# Nanobody substitutions against an iron-sulfur cluster assembly protein

Target, the iron-sulfur cluster assembly protein from Chitinophaga: MEAGFNVALQFTPAAQAMVKELLSSIATAPYLRVGVKGGGCSGMGYMIGFDEKAADDIQLDIGGIPVIMKKAHTMYLAGMQIDYQQQEDSSGFVFSAPQ

Starting nanobody, numbered sequentially along the chain: QVQLVESGGGLVQAGGSLRLSCAASGRTFSTYSMGWFRQAPGKERESVAAIDGSGRLKHYADSVKGRFTISRDNSKNTVYLQMNSLKPEDTAVYYCAADRYNLPGGGDDYDYWGQGTQVTVSS

Modelled complex:
Amino acid sequence: MEAGFNVALQFTPAAQAMVKELLSSIATAPYLRVGVKGGGCSGMGYMIGFDEKAADDIQLDIGGIPVIMKKAHTMYLAGMQIDYQQQEDSSGFVFSAPQ
Amino acid sequence: QVQLVESGGGLVQAGGSLRLSCAASGRTFSTYSMGWFRQAPGKERESVAAIDGSGRLKHYADSVKGRFTISRDNSKNTVYLQMNSLKPEDTAVYYCAADRYNLPGGGDDYDYWGQGTQVTVSS
């Protein structure tokens, strides 16, 4: 963990399994990026996807997954849980705020 | 760096079907997540469906599950939205969007957007 950094980001077992499957099958970038996009607190959206590590990123290892995020995003991601949900033909990642 | 052009909109009676297409130009279509969004007059733009670069993961808004199907053909750089059992509430401008980092269900802030295609569902 980098000095001065403290992020309690969690992945459910389902999310970990799906990310690992995608990394093994979509090998164009080795890190899972988690972040935020958009304006203001009420208009902010979460971002998840594969990317290369940049100089302003921090890196975490969550269940064997190399995760990166911009240092500036850490305050918005702290304590978040990421789940993977599948229902019939619909599937995706879900961000849950800390309780 | 990515340009998106929607087509296939139009006027249709309730209960009918339409298929929207979104042609993408630019590099490496298969590495982009694609989404369909819609905006009705006086409402905020909302996510309708999303698909990852490989076509493996798909996500739908609750209001369209079971009626709409997203798909992609990476050999043609095209994403589709098959809309069945259309309702007047589906009337909106439909936008195609692309983003490198958005896996389905992650976020709605896409980097590239098309100009939109009007879908009007009459009763």

Every structure and effect below is computed, not measured: each verdict rests on how a structure prediction model scored the interface.

## H59Y/L103Q

This mutant changed two loops of the nanobody. In CDR2, H59 only grazed target residues S90, S91 and G92. In CDR3, L103 packed on I48, G49 and F93 and shared a backbone-backbone hydrogen bond with I48.

H59Y/L103Q — predicted call: worse. The parent sequence stayed. The model gave no trustworthy placement for either new side chain. Glutamine's polarity probably suits the greasy I48/F93 surface poorly, though H59Y may have contributed.

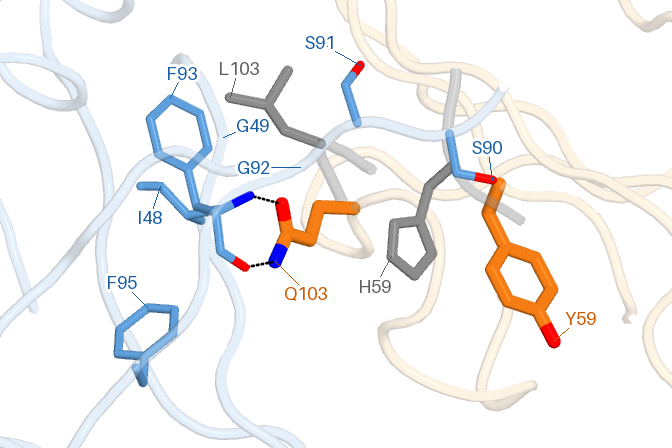
Close-up of L103Q and H59Y, with the old side chains in gray, the new ones in orange and target residues including I48, F93 and S91 in blue. The close-ups each come from a single predicted structure, whose polar contacts are dashed; some don't hold up in repeat predictions, and the text doesn't count them.

## Y101Q/D111Y

Both substitutions fell in CDR3. Y101 packed on the target's M47 and D51, hydrogen-bonded to D51, and paired backbone to backbone with G49. D111 formed a salt bridge with K37.

Predicted summary for Y101Q/D111Y: a setback. The parent sequence was kept. Neither new residue was placed reliably. A likely reason is that tyrosine cannot replace the negative charge facing K37, but the two changes were not separated.

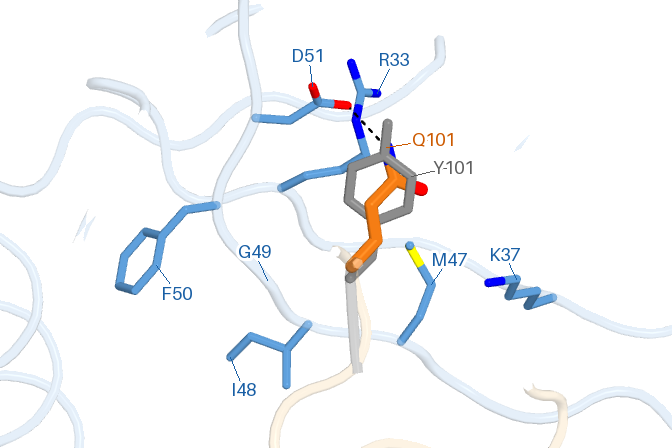
Close-up of Y101Q near the target's K37, M47, G49 and D51.

## G53F

A single CDR2 substitution. G53 had no steady contact with the target.

The G53F variant is predicted to show stronger binding than the parent sequence, and it became the new parent. F53 packed on L22, I26 and F50. Nearby, T31 now packed on I26 and R56 on M18, while R100 packed on D51. Y101's backbone bond with G49 and D111's salt bridge with K37 disappeared. The gain probably comes from a large aromatic ring covering a greasy patch that glycine left bare.

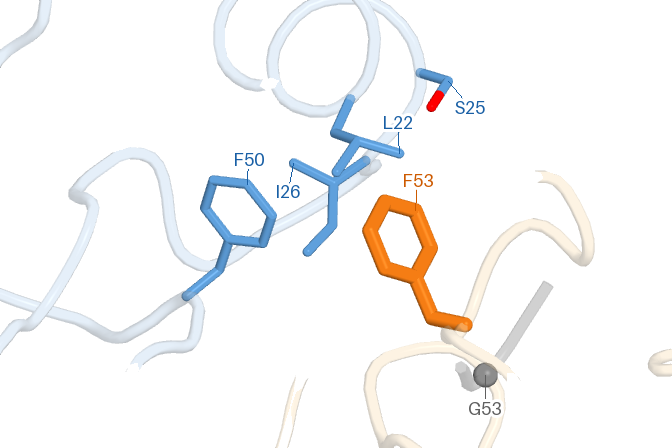
Close-up of G53F beside the target's L22, S25, I26 and F50.

## S54I/D99N/P104V

Three substitutions were made on the G53F parent. S54 in CDR2 brushed L22 and S25. In CDR3, D99 held a salt bridge with K37, and P104 shared a backbone-backbone hydrogen bond with F93.

S54I/D99N/P104V — predicted call: far worse. The parent sequence was unchanged. No reliable position emerged for any of the three. Asparagine lacks the charge to pair with K37, which may be part of the cause; the share of each substitution is unknown.

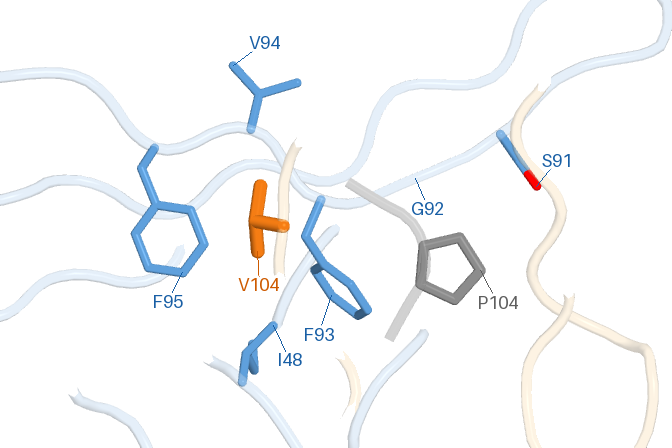
Close-up of P104V, the variant laid onto the earlier design's pose, with the target's I48, F93 and F95.

## P104I/Y110W

Both positions lie in CDR3. P104 still had its backbone-backbone bond with F93, and Y110 had no steady contact with the target.

Predicted summary for P104I/Y110W: an improvement. Both substitutions were carried forward. I104 packed on Y46, I48 and F95, whereas W110 still made no steady contact. Elsewhere, L57 packed on G92, K65 formed a salt bridge with E88, and R100 hydrogen-bonded to the backbone of F50. R56 lost its packing on M18, and G107 lost a backbone pairing with Y46. Isoleucine's greasy bulk plausibly suits this patch, but W110 came with it.

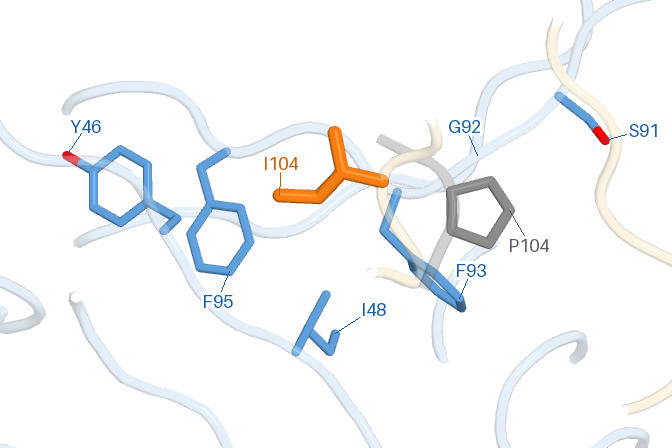
Close-up of P104I near the target's Y46, I48, F93 and F95.

## G107N

This CDR3 position was tested alone. In the new parent sequence, G107 made no steady contact with the target.

The G107N variant is predicted to show weaker binding than the parent sequence, so it was not carried forward. N107's side chain did hydrogen-bond to the backbone of Y46. Meanwhile, K65 lost its salt bridge with E88 and R100 its bond to the backbone of F50. One local bond may not repay those losses, but the contacts do not settle the matter.

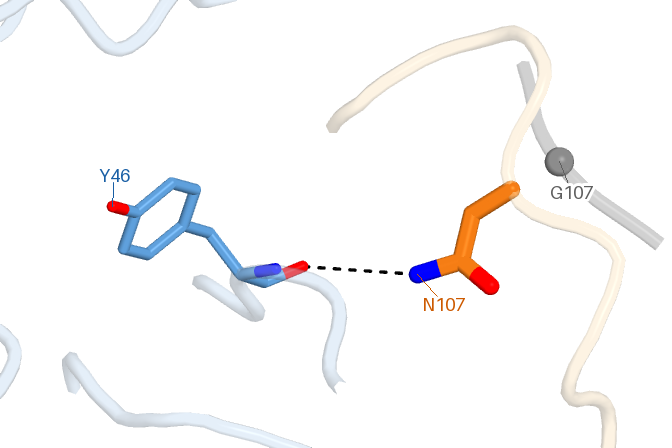
Close-up of G107N beside the target's Y46.

## G107N/D111E

The same asparagine was paired with a longer acid at D111. Neither G107 nor D111 had a steady target contact in the parent sequence.

G107N/D111E — predicted call: worse. The parent sequence stayed. N107 now merely brushed Y46, and E111 found no steady partner. The same two contacts, K65 with E88 and R100 with F50, were lost. Lengthening the acid kept its charge but brought no visible contact with K37.

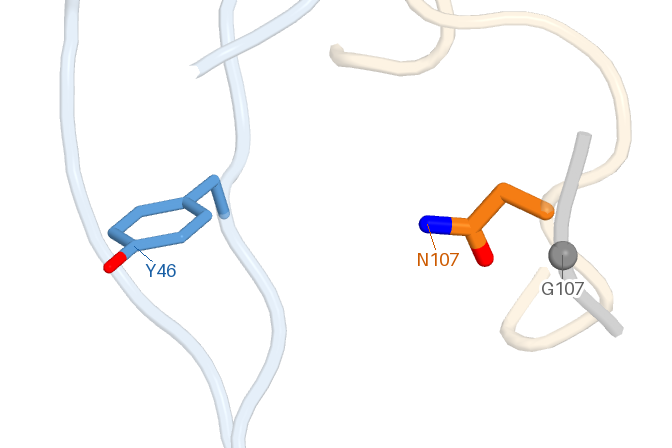
Close-up of G107N in the G107N/D111E mutant, with the target's Y46.

## G105L/G106S/D109N

Three CDR3 positions changed together. G105 and G106 had no steady target contacts. D109 packed on K37 and made a hydrogen bond to it through its own backbone.

Predicted summary for G105L/G106S/D109N: an improvement. All three were carried forward. N109 kept both contacts with K37 and added a side-chain hydrogen bond to the backbone of G38. L105 skimmed S91, while S106 made no steady contact. L57's packing on G92 and K65's salt bridge with E88 were lost. The polar amide's extra bond may have helped, but no mutant separated the three.

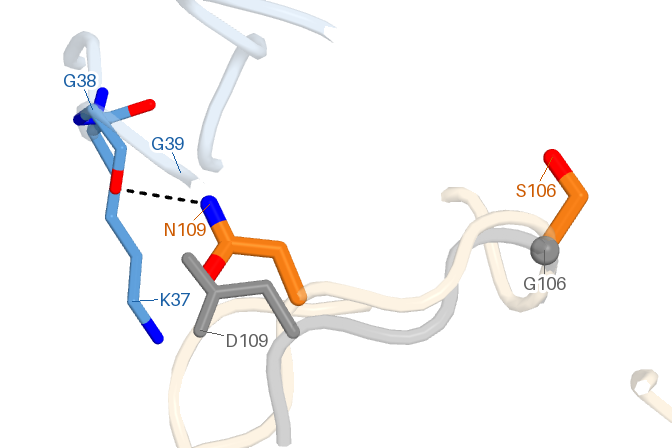
Close-up of D109N and G106S near the target's K37, G38 and G39.

## S30A/L57P

S30, in CDR1, had no steady target contact. L57, in CDR2, packed on M18, L22, Y84 and F93.

The S30A/L57P variant is predicted to show much weaker binding than the parent sequence, which was retained. A30 still made no steady contact, and P57 only skimmed S91. K58 and Y60 lost their backbone bonds to S91 and S90, and N102 lost its pairing with I48. New packing by R56, K65 and L105 did not offset this. Proline is rigid and lacks leucine's reach, a probable reason for the loss.

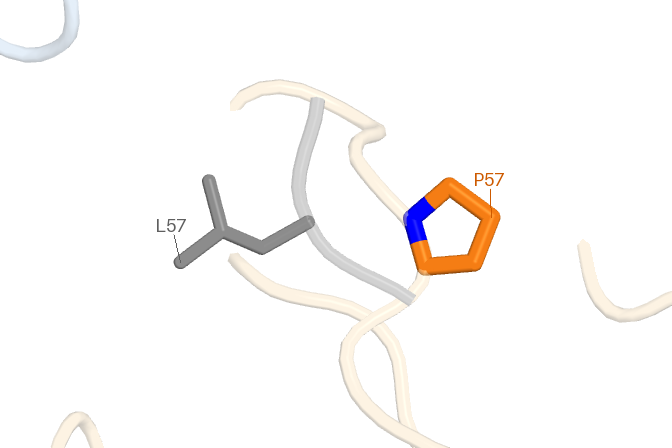
Close-up of L57P, the old binder laid onto the new pose, with no target residue close enough to be drawn.

## N102I

Another single CDR3 substitution. N102 shared a backbone-backbone hydrogen bond with the target's I48.

N102I — predicted call: far worse. The parent sequence did not change. I102 barely met I48, and the backbone pairing was gone. Next door, L103 lost its packing on F50 and its backbone bond with F93; R56 gained a backbone bond to S91. Isoleucine's bulk probably disturbed this stretch of pairing.

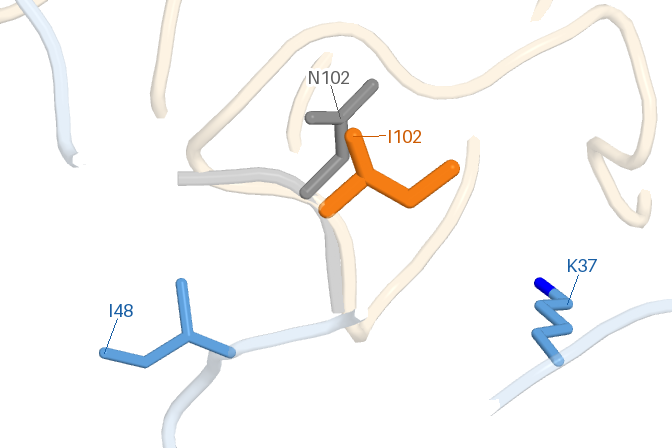
Close-up of N102I near the target's K37 and I48.

## D52H/R56S

Both substitutions were in CDR2. D52 lightly touched L22. R56 packed on L22 and formed a salt bridge with E21.

Predicted summary for D52H/R56S: a large setback. The parent sequence was kept. H52 touched L22 as lightly as before, while S56 made only faint contacts with E21, L22, Y84 and S91. F53 lost its packing on L22 and F50, and N109 its bond to the backbone of G38. Serine is short and uncharged, so it cannot replace arginine's salt bridge, although D52H was present too.

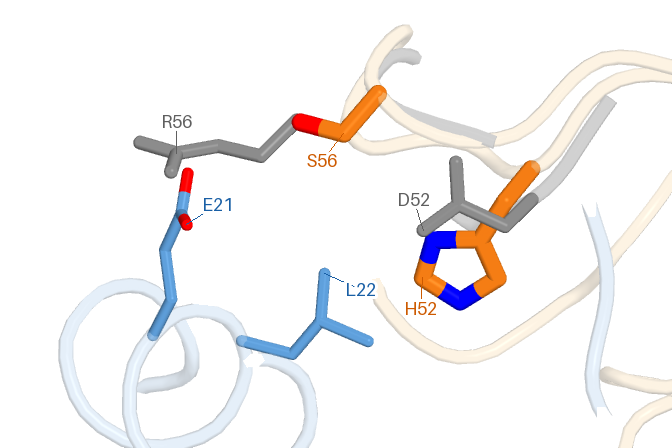
Close-up of R56S and D52H beside the target's E21 and L22.

## N109Q

N109 was tested alone. It packed on K37, bonded to it through its backbone, and reached the backbone of G38 with its side chain.

The N109Q variant is predicted to show much weaker binding than the parent sequence, and was not carried forward. Q109 spread faint touches over K37, G38, G40, S42, G43 and G45, with no firm bond. L57, K65 and L105 gained packing on G92, D89 and S90. The chemical group is unchanged, so the longer side chain is the likely problem.

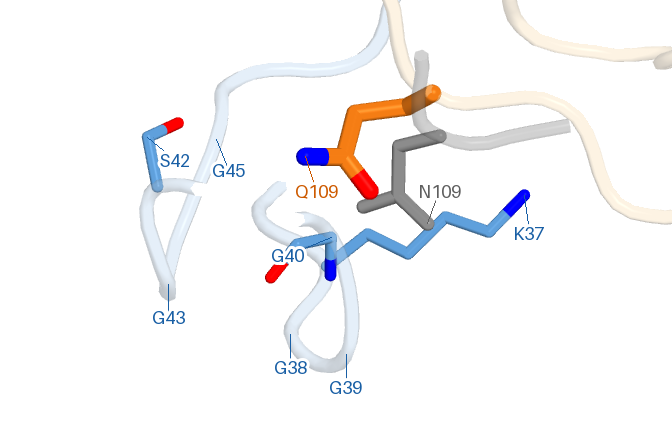
Close-up of N109Q near the target's K37, G38, G40 and S42.

## Y101L

Y101 packed on R33, M47 and D51, hydrogen-bonded to D51, and paired through its backbone with I48.

Y101L — predicted call: no real difference. The parent sequence stayed. L101 kept the backbone pairing and the packing on R33 and M47, gained packing on G49, and gave up D51. Leucine's greasy bulk apparently made up for the lost tyrosine contacts.

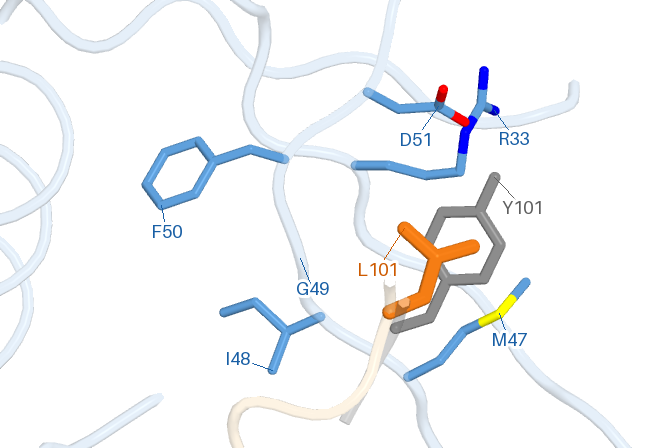
Close-up of Y101L with the target's R33, M47, I48 and D51.

## R56L/L103K

R56 in CDR2 held its salt bridge with E21 and packed on L22. L103 in CDR3 packed on I48, G49, F50 and F93, with backbone pairing to I48 and F93.

Predicted summary for R56L/L103K: a severe setback. The parent sequence was retained. Neither replacement could be placed with confidence. Leucine cannot form a salt bridge with E21, and lysine brings charge to a greasy surface; either could explain the drop.

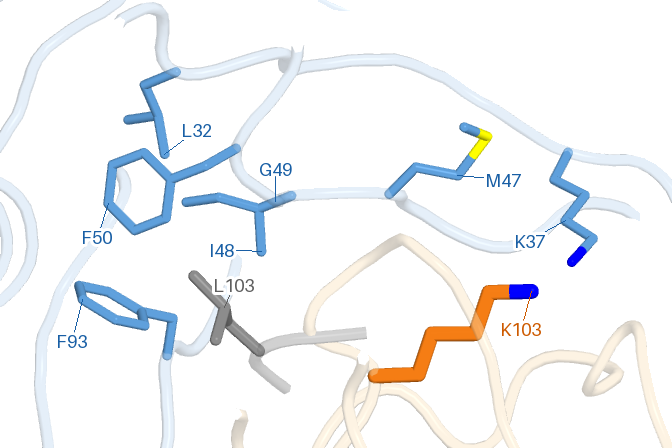
Close-up of L103K, the variant laid onto the earlier design's pose, with the target's I48, F50 and F93.

## T31H/I104V/W110Y

T31, in CDR1, packed on I26. In CDR3, I104 packed on Y46, I48 and F95, and W110 had no steady contact.

The T31H/I104V/W110Y variant is predicted to show much weaker binding than the parent sequence, which remained in place. H31 kept I26 and added a hydrogen bond to the target's T28. V104 retained only F95, and Y110 grazed K37. New packing by L57, H59 and K65 accompanied the loss of N102's pairing with I48 and N109's bond to G38. Valine is smaller than isoleucine, which fits its reduced packing, but the blame cannot be divided.

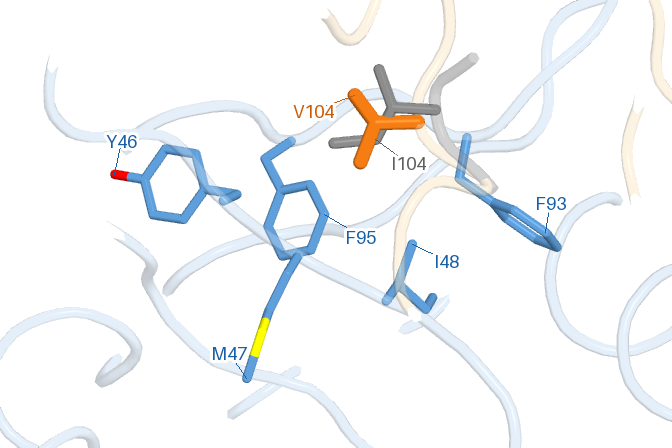
Close-up of I104V near the target's Y46, I48, F93 and F95.

## F53Y/I104R

F53 in CDR2 packed on L22, I26 and F50. I104 in CDR3 packed on Y46, I48 and F95.

F53Y/I104R — predicted call: better. Both substitutions entered the parent sequence. Y53 still packed on I26 and F50, and its side chain hydrogen-bonded to S25 and the backbone of L22. R104 packed on Y46, F93 and F95 and bonded to the backbone of Y46. Both new residues are large and add polar groups, a plausible source of the joint gain.

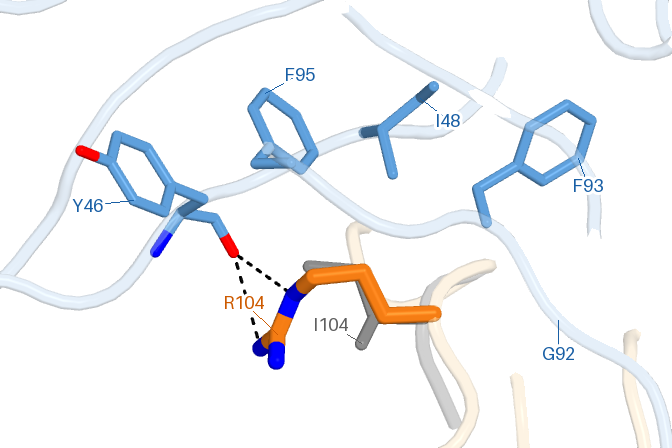
Close-up of I104R near the target's Y46, I48, F93 and F95.

## N109Y/W110Y

Two neighboring CDR3 residues changed. N109 packed on K37 and bonded to it through its backbone; W110 only skimmed K37.

Predicted summary for N109Y/W110Y: a large setback. The parent sequence was kept. Y109 preserved the backbone bond but not the packing, and Y110 had no steady contact. K65 gained packing and a salt bridge with D89, while L57 lost L22 and R104 lost F93. Tyrosine may be too bulky at 109, though W110Y clouds the reading.

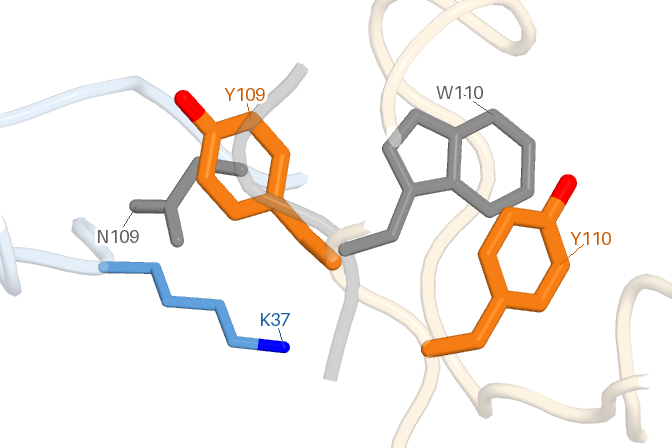
Close-up of N109Y and W110Y beside the target's K37.

## R100N/Y101L

R100 formed a salt bridge with D51. Y101 packed on R33, M47, G49 and D51, hydrogen-bonded to D51, and paired with I48 through its backbone.

The R100N/Y101L variant is predicted to show much weaker binding than the parent sequence, which stayed as it was. N100 barely reached G49 and F50. L101 kept everything except its contacts with D51. Since Y101L alone had been neutral in an earlier parent, losing arginine's charge is the likelier cause, though the background had changed.

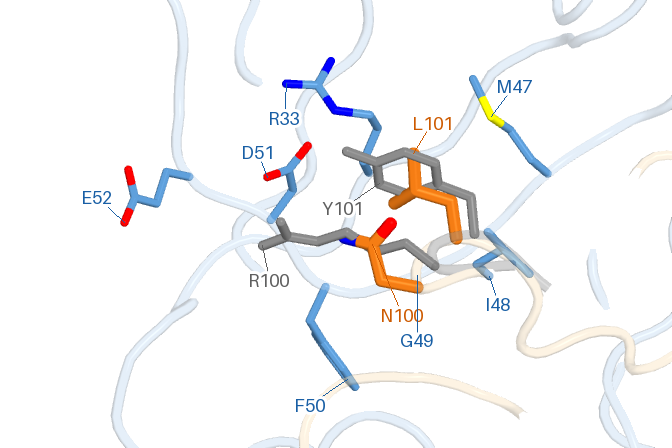
Close-up of Y101L and R100N near the target's R33, M47, D51 and E52.

## Final sequence

The F53Y/I104R mutant was the overall best, predicted to be far better than the starting nanobody. It also carries Y110W, G105L, G106S and D109N.

Final nanobody: QVQLVESGGGLVQAGGSLRLSCAASGRTFSTYSMGWFRQAPGKERESVAAIDYSGRLKHYADSVKGRFTISRDNSKNTVYLQMNSLKPEDTAVYYCAADRYNLRLSGDNWDYWGQGTQVTVSS

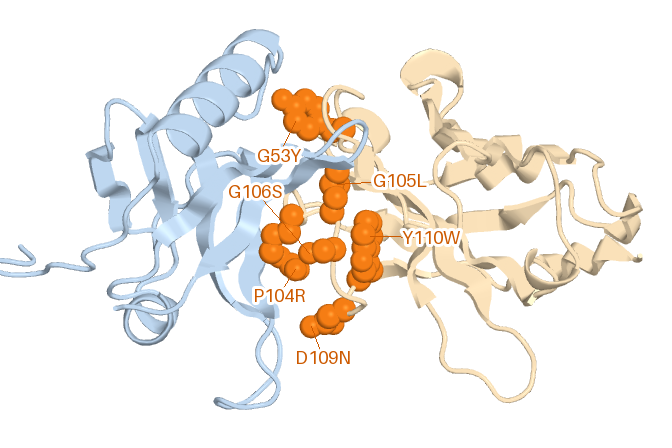
The whole final complex, target in pale blue and binder in pale orange, with side chains that differ from the start shown as orange spheres.

## What this target wants from a binder

The predictions favor a large aromatic residue at binder position 53, over the target's L22, I26 and F50. Phenylalanine improved on glycine by itself; tyrosine did well alongside I104R. Nearby, they favor keeping L57 against M18, L22, Y84 and F93, and R56 opposite E21. Every replacement at these two positions scored far worse, though always with a partner.

In CDR3, N102 and L103 pair with the target's strand through their backbones. N102I alone was very costly, and both polar replacements of L103 were in losing mutants. Position 104 favors long side chains: isoleucine and then arginine appeared in improvements, valine only in losing combinations.

Position 101 tolerates leucine, while R100 looks worth keeping opposite D51. Position 109 favors compact asparagine over glutamine, and probably over tyrosine. G107 is better left alone than changed to asparagine. Acids at 99 and 111 suit K37 by charge, but their individual value remains untested.

The broader lesson is to match greasy bulk to the greasy patches, set charge opposite charge, and protect the backbone pairing. A new hydrogen bond is not enough if contacts elsewhere slip.